The target is a carboxypeptidase regulatory-like domain-containing protein from Niabella drilacis.

Target sequence: MFRERFQFYGTQLGGDYAGNPILWPVKDMLHLDVRRKAVGLSPLKEALKDYPVSWSEPVCDSLAGKIVFYGLVSDSLGRGLPGVRICEPSGKLTGKTDPQGYFRVWANRRVLQKGLLFKGKGYHTFRYQFHNKKAEVFYDSIRLFKN

Starting minibinder: MSELEASDMIFQILRMAHDIQIKYKFSKEDKEEIKKRRDEIFEKYSSLEEKLEGLLELFAIVLKIKEEKEQ

The two are predicted to dock like this:
């Protein structure tokens, strides 16, 4: 079941898509909404309208010389934790979690060696360790535990 | 598209995909497969725009599962 659904939107030219063999080469992002309409999906902006954007501060201009880390911070019950401070070991604040516990932070590459700190009021500080020193983009879920 | 725009869209897609899986109580099997595919996308594609392309494909599958549960 899942494998069949996944193949429906695969990258293969003229593939086994259910109903309509439409390619999604993201390299042409200007036509993304046209492709979504062609497979019966709403425009991307419309599909995203109900999800408020809340970014941690600060925001940088590019990925040059940095890594980007996306994720969710939750408690022991799996509930998202808002306002968790995300810091380099130096103390520099790189971001905070949004009201649902999501984060995106851009950090100096030296965090690959030293880790990144997650500090929630009333929770033990968690030091995240990066496993892939060559990657530039990371995703993970962070669990914090109460003091 | 700029790197900032791609990064913003990636973040929104990751948030929505996770929220949908929780709200519509996706099976353990479906959640694990989505996680596996997400990790493959982050590993396979080198640029943020290419990662976004893969994540949009994955998100369409998440939406399809959501629609099936809505009936």

Every structure and change in binding described here was predicted by computer, not observed in an experiment.

## Candidate 1: positions 11 and 50

This candidate carried F to A at position 11 and E to Y at position 50, and was predicted to underperform the starting design. Neither binder could be placed reliably on the target, so contacts could not explain the effect of these replacements in helices 1 and 3. The starting design remained the incumbent, the best so far.

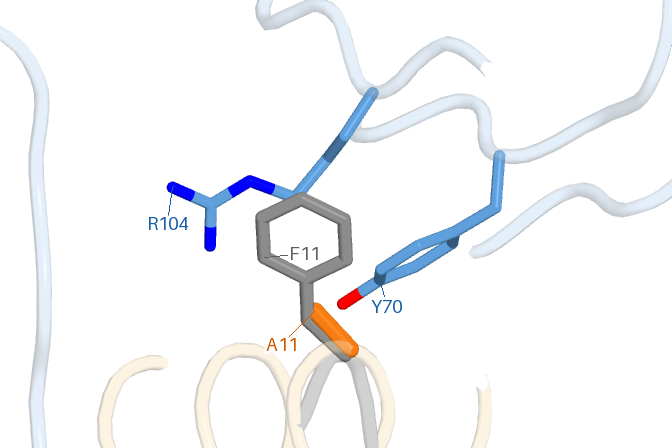
F to A at position 11 (old side chain gray, new orange) near target Y70 and R104 (blue), with the old binder overlaid on the new pose. Here and below, any dashes link polar atoms that lie close in one sampled model; the description keeps to bonds found in a majority of the models.

## Candidate 2: positions 33 and 53

E to A at position 33 and E to D at position 53, in helices 2 and 3, left predicted binding about as tight as before. The binder's placement was still uncertain, and neither replacement was kept.

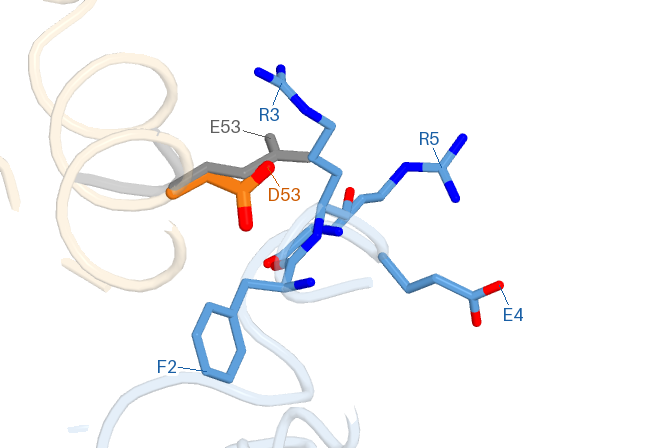
E to D at position 53 near target F2, R3, E4 and R5, with the old binder overlaid on the new pose.

## Candidate 3: position 63

After L to E at position 63, in helix 3, the computed affinity was far higher. The binder now had a well-defined pose, with E63 forming a salt bridge to target R36 and resting against target L41. Glutamate offers a charge that leucine lacks, and this pairing plausibly fixed the helix in place. The candidate became the incumbent.

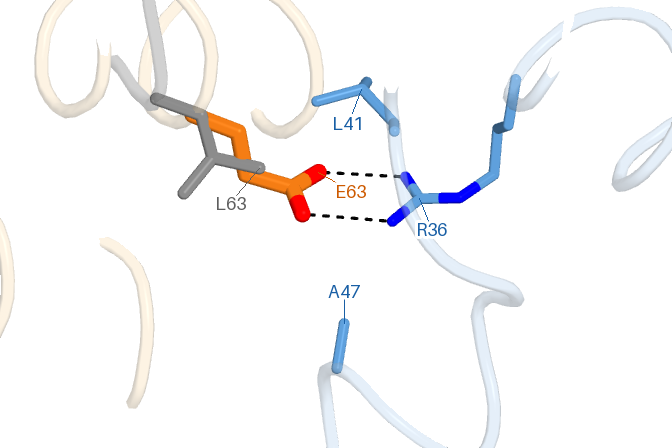
L to E at position 63, with target R36, L41 and A47.

## Candidate 4: positions 49 and 60

Carrying E to H at position 49 and A to G at position 60, the binder was severely impaired in modelled binding. In helix 3, H49 lost the glutamate's contact with target V26, while G60 gave up target L13 and only grazed target L41. Glycine may also have loosened the helix, but either replacement could have been responsible. Both were dropped.

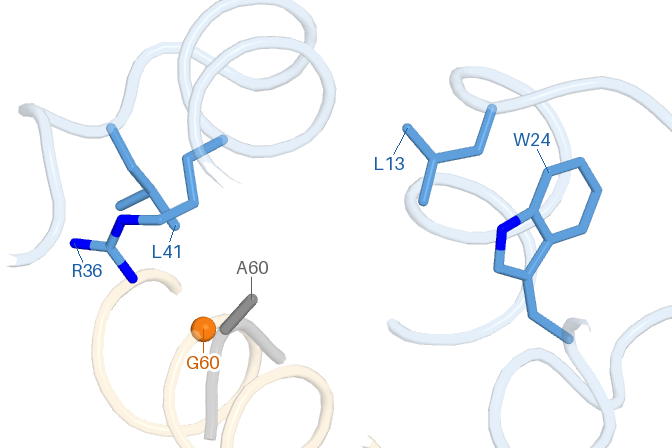
A to G at position 60, with target L13, W24, R36 and L41.

## Candidate 5: position 47

This binder, with S to T at position 47, roughly matched the incumbent in predicted binding. Neither side chain made lasting contact with the target from this loop, which probably explained the indifference. Serine stayed.

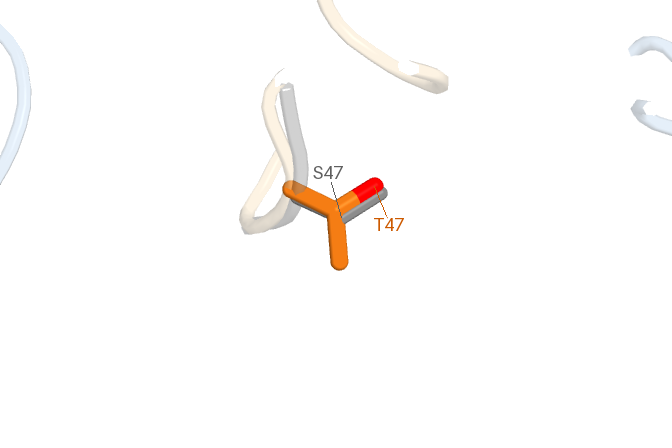
S to T at position 47, with no target residue near enough to draw.

## Candidate 6: positions 42 and 68

F to M at position 42 and E to N at position 68 were predicted to leave the binder holding far less tightly. In helix 2, F42 had lain against target Y70, V137, F138 and Y139, whereas methionine reached only V137. In helix 3, N68 lost both a salt bridge to target R5 and a hydrogen bond to target Y9. Either loss could have mattered, and the pair was discarded.

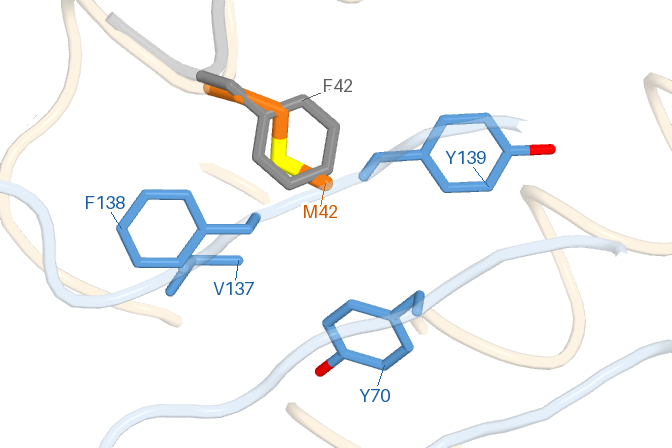
F to M at position 42, with target Y70, V137, F138 and Y139.

## Candidate 7: position 4

After L to E at position 4, early in helix 1, the expected affinity was much lower. Leucine had touched target L63, but glutamate found no stable partner, and its charge may have been unwelcome near target D61. The incumbent stood.

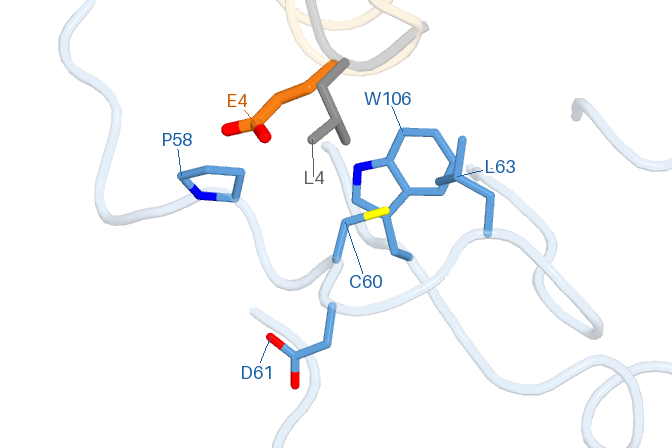
L to E at position 4, with target P58, D61, L63 and W106.

## Candidate 8: position 15

With R to V at position 15, in helix 1, predicted binding was greatly impaired and the pose became uncertain. Arginine had formed a salt bridge with target D98, hydrogen-bonded to the backbone of target Y51 and P52, and leaned on target Y51 and Y102. Short, nonpolar valine can supply none of those polar bonds, a likely reason for the decline. R15 was retained.

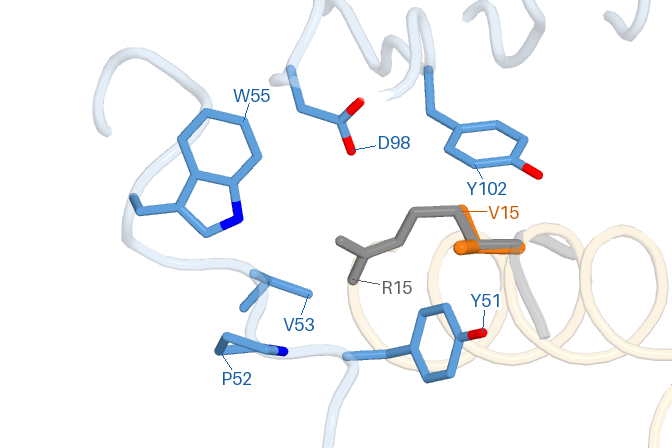
R to V at position 15, overlaid on the earlier pose, with target Y51, P52, D98 and Y102.

## Candidate 9: position 38

Here the binder carried R to K at position 38, in helix 2, and fell far short of the incumbent in computed binding. The local contacts did not explain this: lysine still touched target Y139 and even added a hydrogen bond to it. Farther away, binder L56 lost contact with target W24. Arginine stayed.

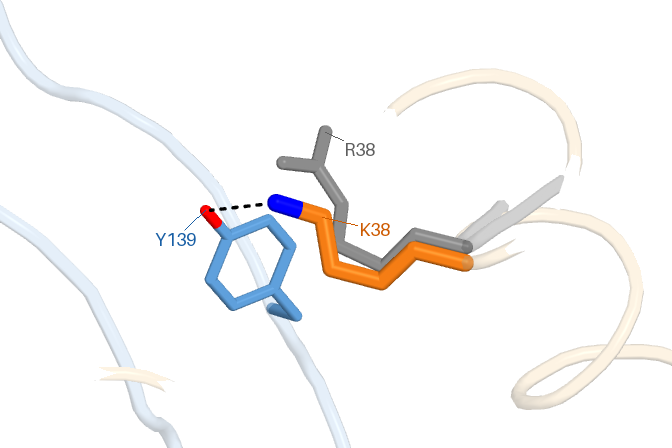
R to K at position 38, with target Y139.

## Candidate 10: positions 11 and 30

F to I at position 11 and D to E at position 30 left modelled binding much weaker. The ring of binder F11 had met target Y70, Y102, F103 and R104, while isoleucine kept only Y70. In helix 2, E30 preserved the salt bridge to target R5 and added contact with target F2. That pointed to the missing ring, though without isolating it. Neither replacement was kept.

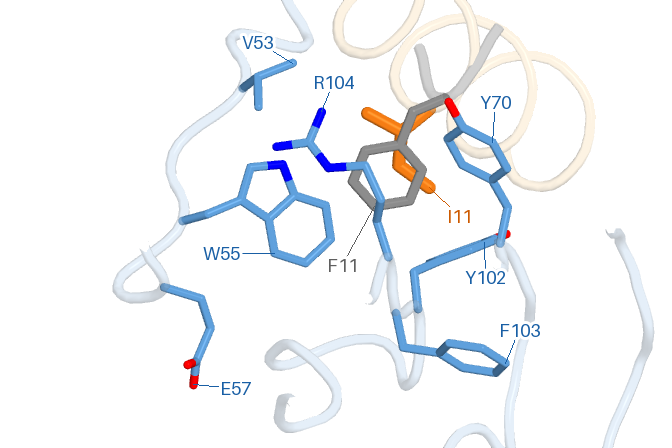
F to I at position 11, with target Y70, Y102, F103 and R104.

## Candidate 11: position 18

After H to V at position 18, in helix 1, the predicted affinity was far lower, and no reliable pose remained. Histidine had both pressed against target Y102 and hydrogen-bonded to it. Valine, with neither a ring nor a polar group, presumably could not fill that role, and it was rejected.

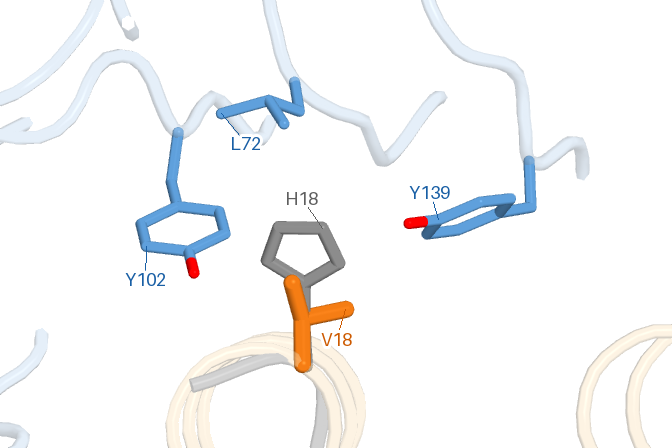
H to V at position 18, overlaid on the earlier pose, with target L72, Y102 and Y139.

## Candidate 12: position 10

Carrying I to M at position 10, in helix 1, the binder was essentially unchanged in expected binding. Both side chains touched target Y70, suggesting that either hydrophobic shape would serve, although some packing was lost elsewhere. The incumbent kept its place.

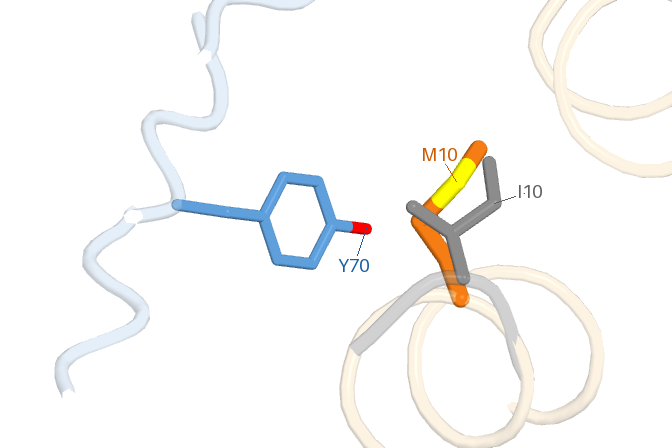
I to M at position 10, with target Y70.

## Candidate 13: positions 48 and 54

This candidate combined L to E at position 48 with G to S at position 54, both in helix 3, and was predicted to underperform the incumbent by a wide margin. It could no longer be positioned with confidence. Binder L48 had sat against target V137, and G54 had just brushed target I22 and L23. Charge on a greasy patch or crowding by serine could have been the cause. Both were discarded.

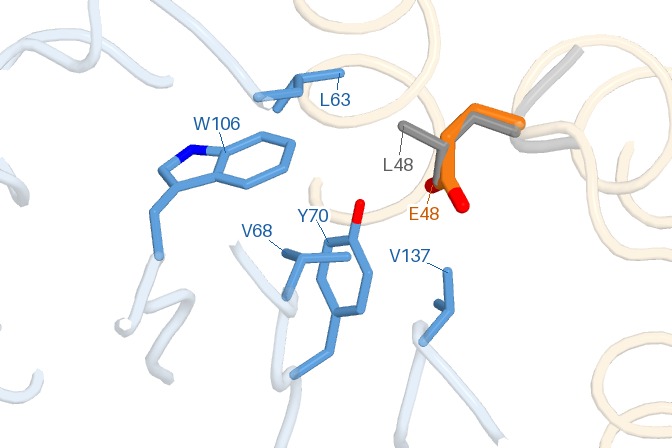
L to E at position 48, overlaid on the earlier pose, with target L63, V68, W106 and V137.

## Candidate 14: position 19

D to Q at position 19, in helix 1, was predicted to leave the binder holding more tightly. Glutamine kept the hydrogen bond and packing with target Y102 but let go of target Y51, which binder I20 now touched. A longer, neutral side chain may have suited these aromatic neighbors, though with other contacts also lost, the explanation was incomplete. This became the incumbent.

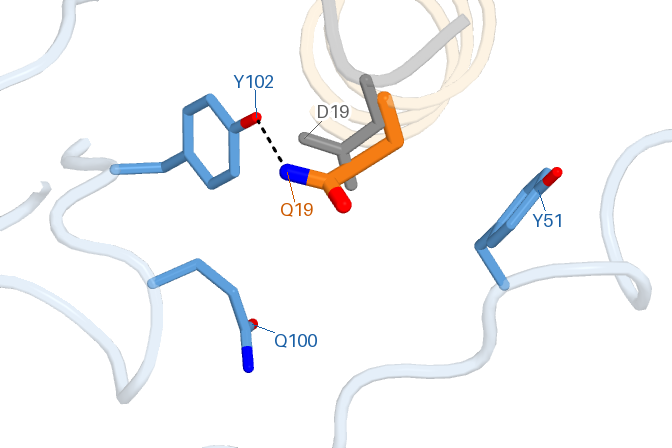
D to Q at position 19, with target Y51, Q100 and Y102.

## Candidate 15: positions 18 and 68

After H to R at position 18 and E to K at position 68, the computed affinity was much lower. Binder R18 still hydrogen-bonded to target Y102 and also reached target L72. Binder K68, however, lost the bonds to target R5 and Y9, and binder D30 lost its own salt bridge to R5. Charge reversal seemed the likelier culprit, but it was not tested alone. The pair was dropped.

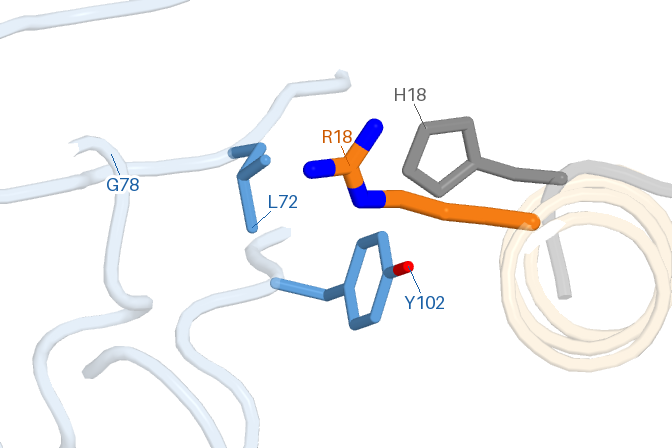
H to R at position 18, with target L72, G78 and Y102.

## Candidate 16: position 45

With Y to F at position 45, modelled binding was about level with the incumbent's. This loop residue shifted its contact from target L23 to P25, and its hydroxyl appeared dispensable. The replacement was not adopted.

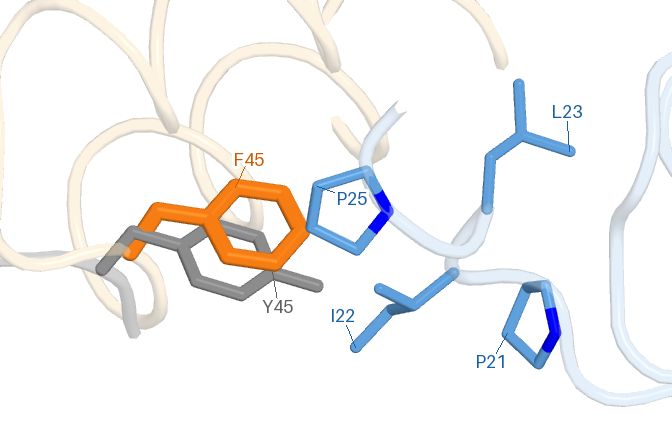
Y to F at position 45, with target P21, I22, L23 and P25.

## Candidate 17: positions 4 and 16

This binder carried L to K at position 4 and M to A at position 16, both in helix 1, and outperformed the incumbent in predicted binding. L4 had been resting on target W106, whereas lysine only skimmed target P58 and D61. A16 kept methionine's contact with target Y51 but lost target L48, and binder R15 gained a hydrogen bond to the Y51 backbone.

A preference for positive charge near target D61 would fit candidate 7, but the smaller alanine might instead have let the helix settle. Both replacements passed into the new incumbent.

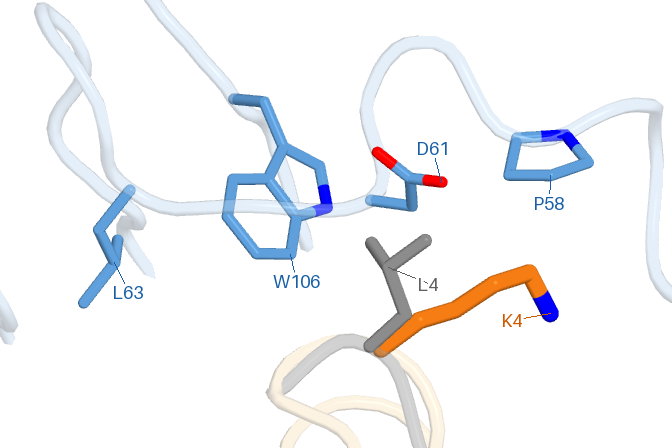
L to K at position 4, with target P58, D61, L63 and W106.

## Candidate 18: positions 45 and 56

Y to F at position 45 and L to I at position 56 left expected binding about as tight. Binder F45 touched target P21 in place of L23, while I56, in helix 3, kept leucine's contacts with target L32 and L44. These conservative replacements apparently preserved enough hydrophobic packing, but neither was carried forward.

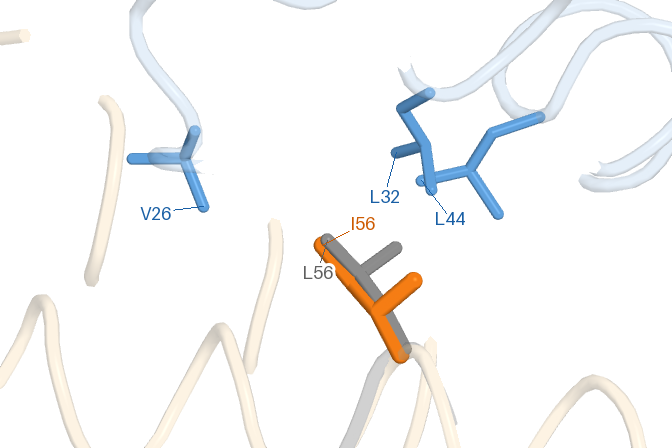
L to I at position 56, with target V26, L32 and L44.

## What the target wants

Candidate 17 was the best overall, with a confidently modelled interface and far stronger predicted binding than the start. It carried L to K at position 4, M to A at position 16, D to Q at position 19 and L to E at position 63.

Final sequence: MSEKEASDMIFQILRAAHQIQIKYKFSKEDKEEIKKRRDEIFEKYSSLEEKLEGLLELFAIVEKIKEEKEQ

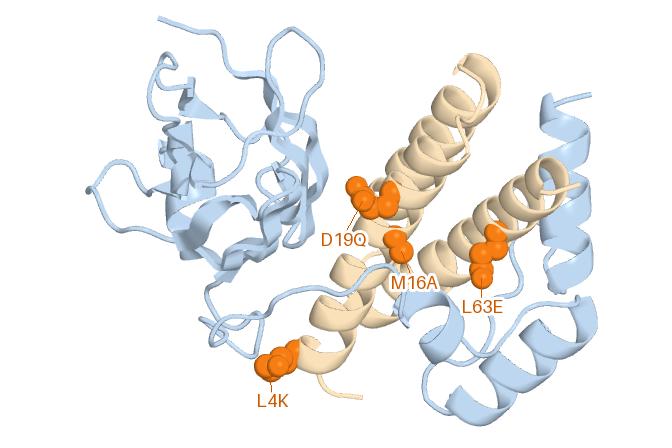
The final complex, with the target pale blue, the binder pale orange and side chains that differ from the start as orange spheres.

The predictions favor glutamate at binder position 63, paired with target R36. On helix 1, they favor R15 reaching target D98 and the nearby backbone, with H18 and a neutral Q19 against target Y102. On helix 2, they prefer arginine to lysine at position 38, beside target Y139.

Paired replacements give less certain support to aromatic rings at binder positions 11 and 42 around target Y70, hydrophobic L48 against target V137, A60 against target L13, and an acid at position 68 facing target R5. Binder K4 and A16 are favored together, while positions 10, 45 and 56 appear to tolerate similar hydrophobic side chains.

The predictions argue against valine at binder position 15 or 18 and glutamate at position 4. More tentatively, they also discourage removing the rings at 11 and 42, putting a negative charge at 48, or giving up the acid at 68.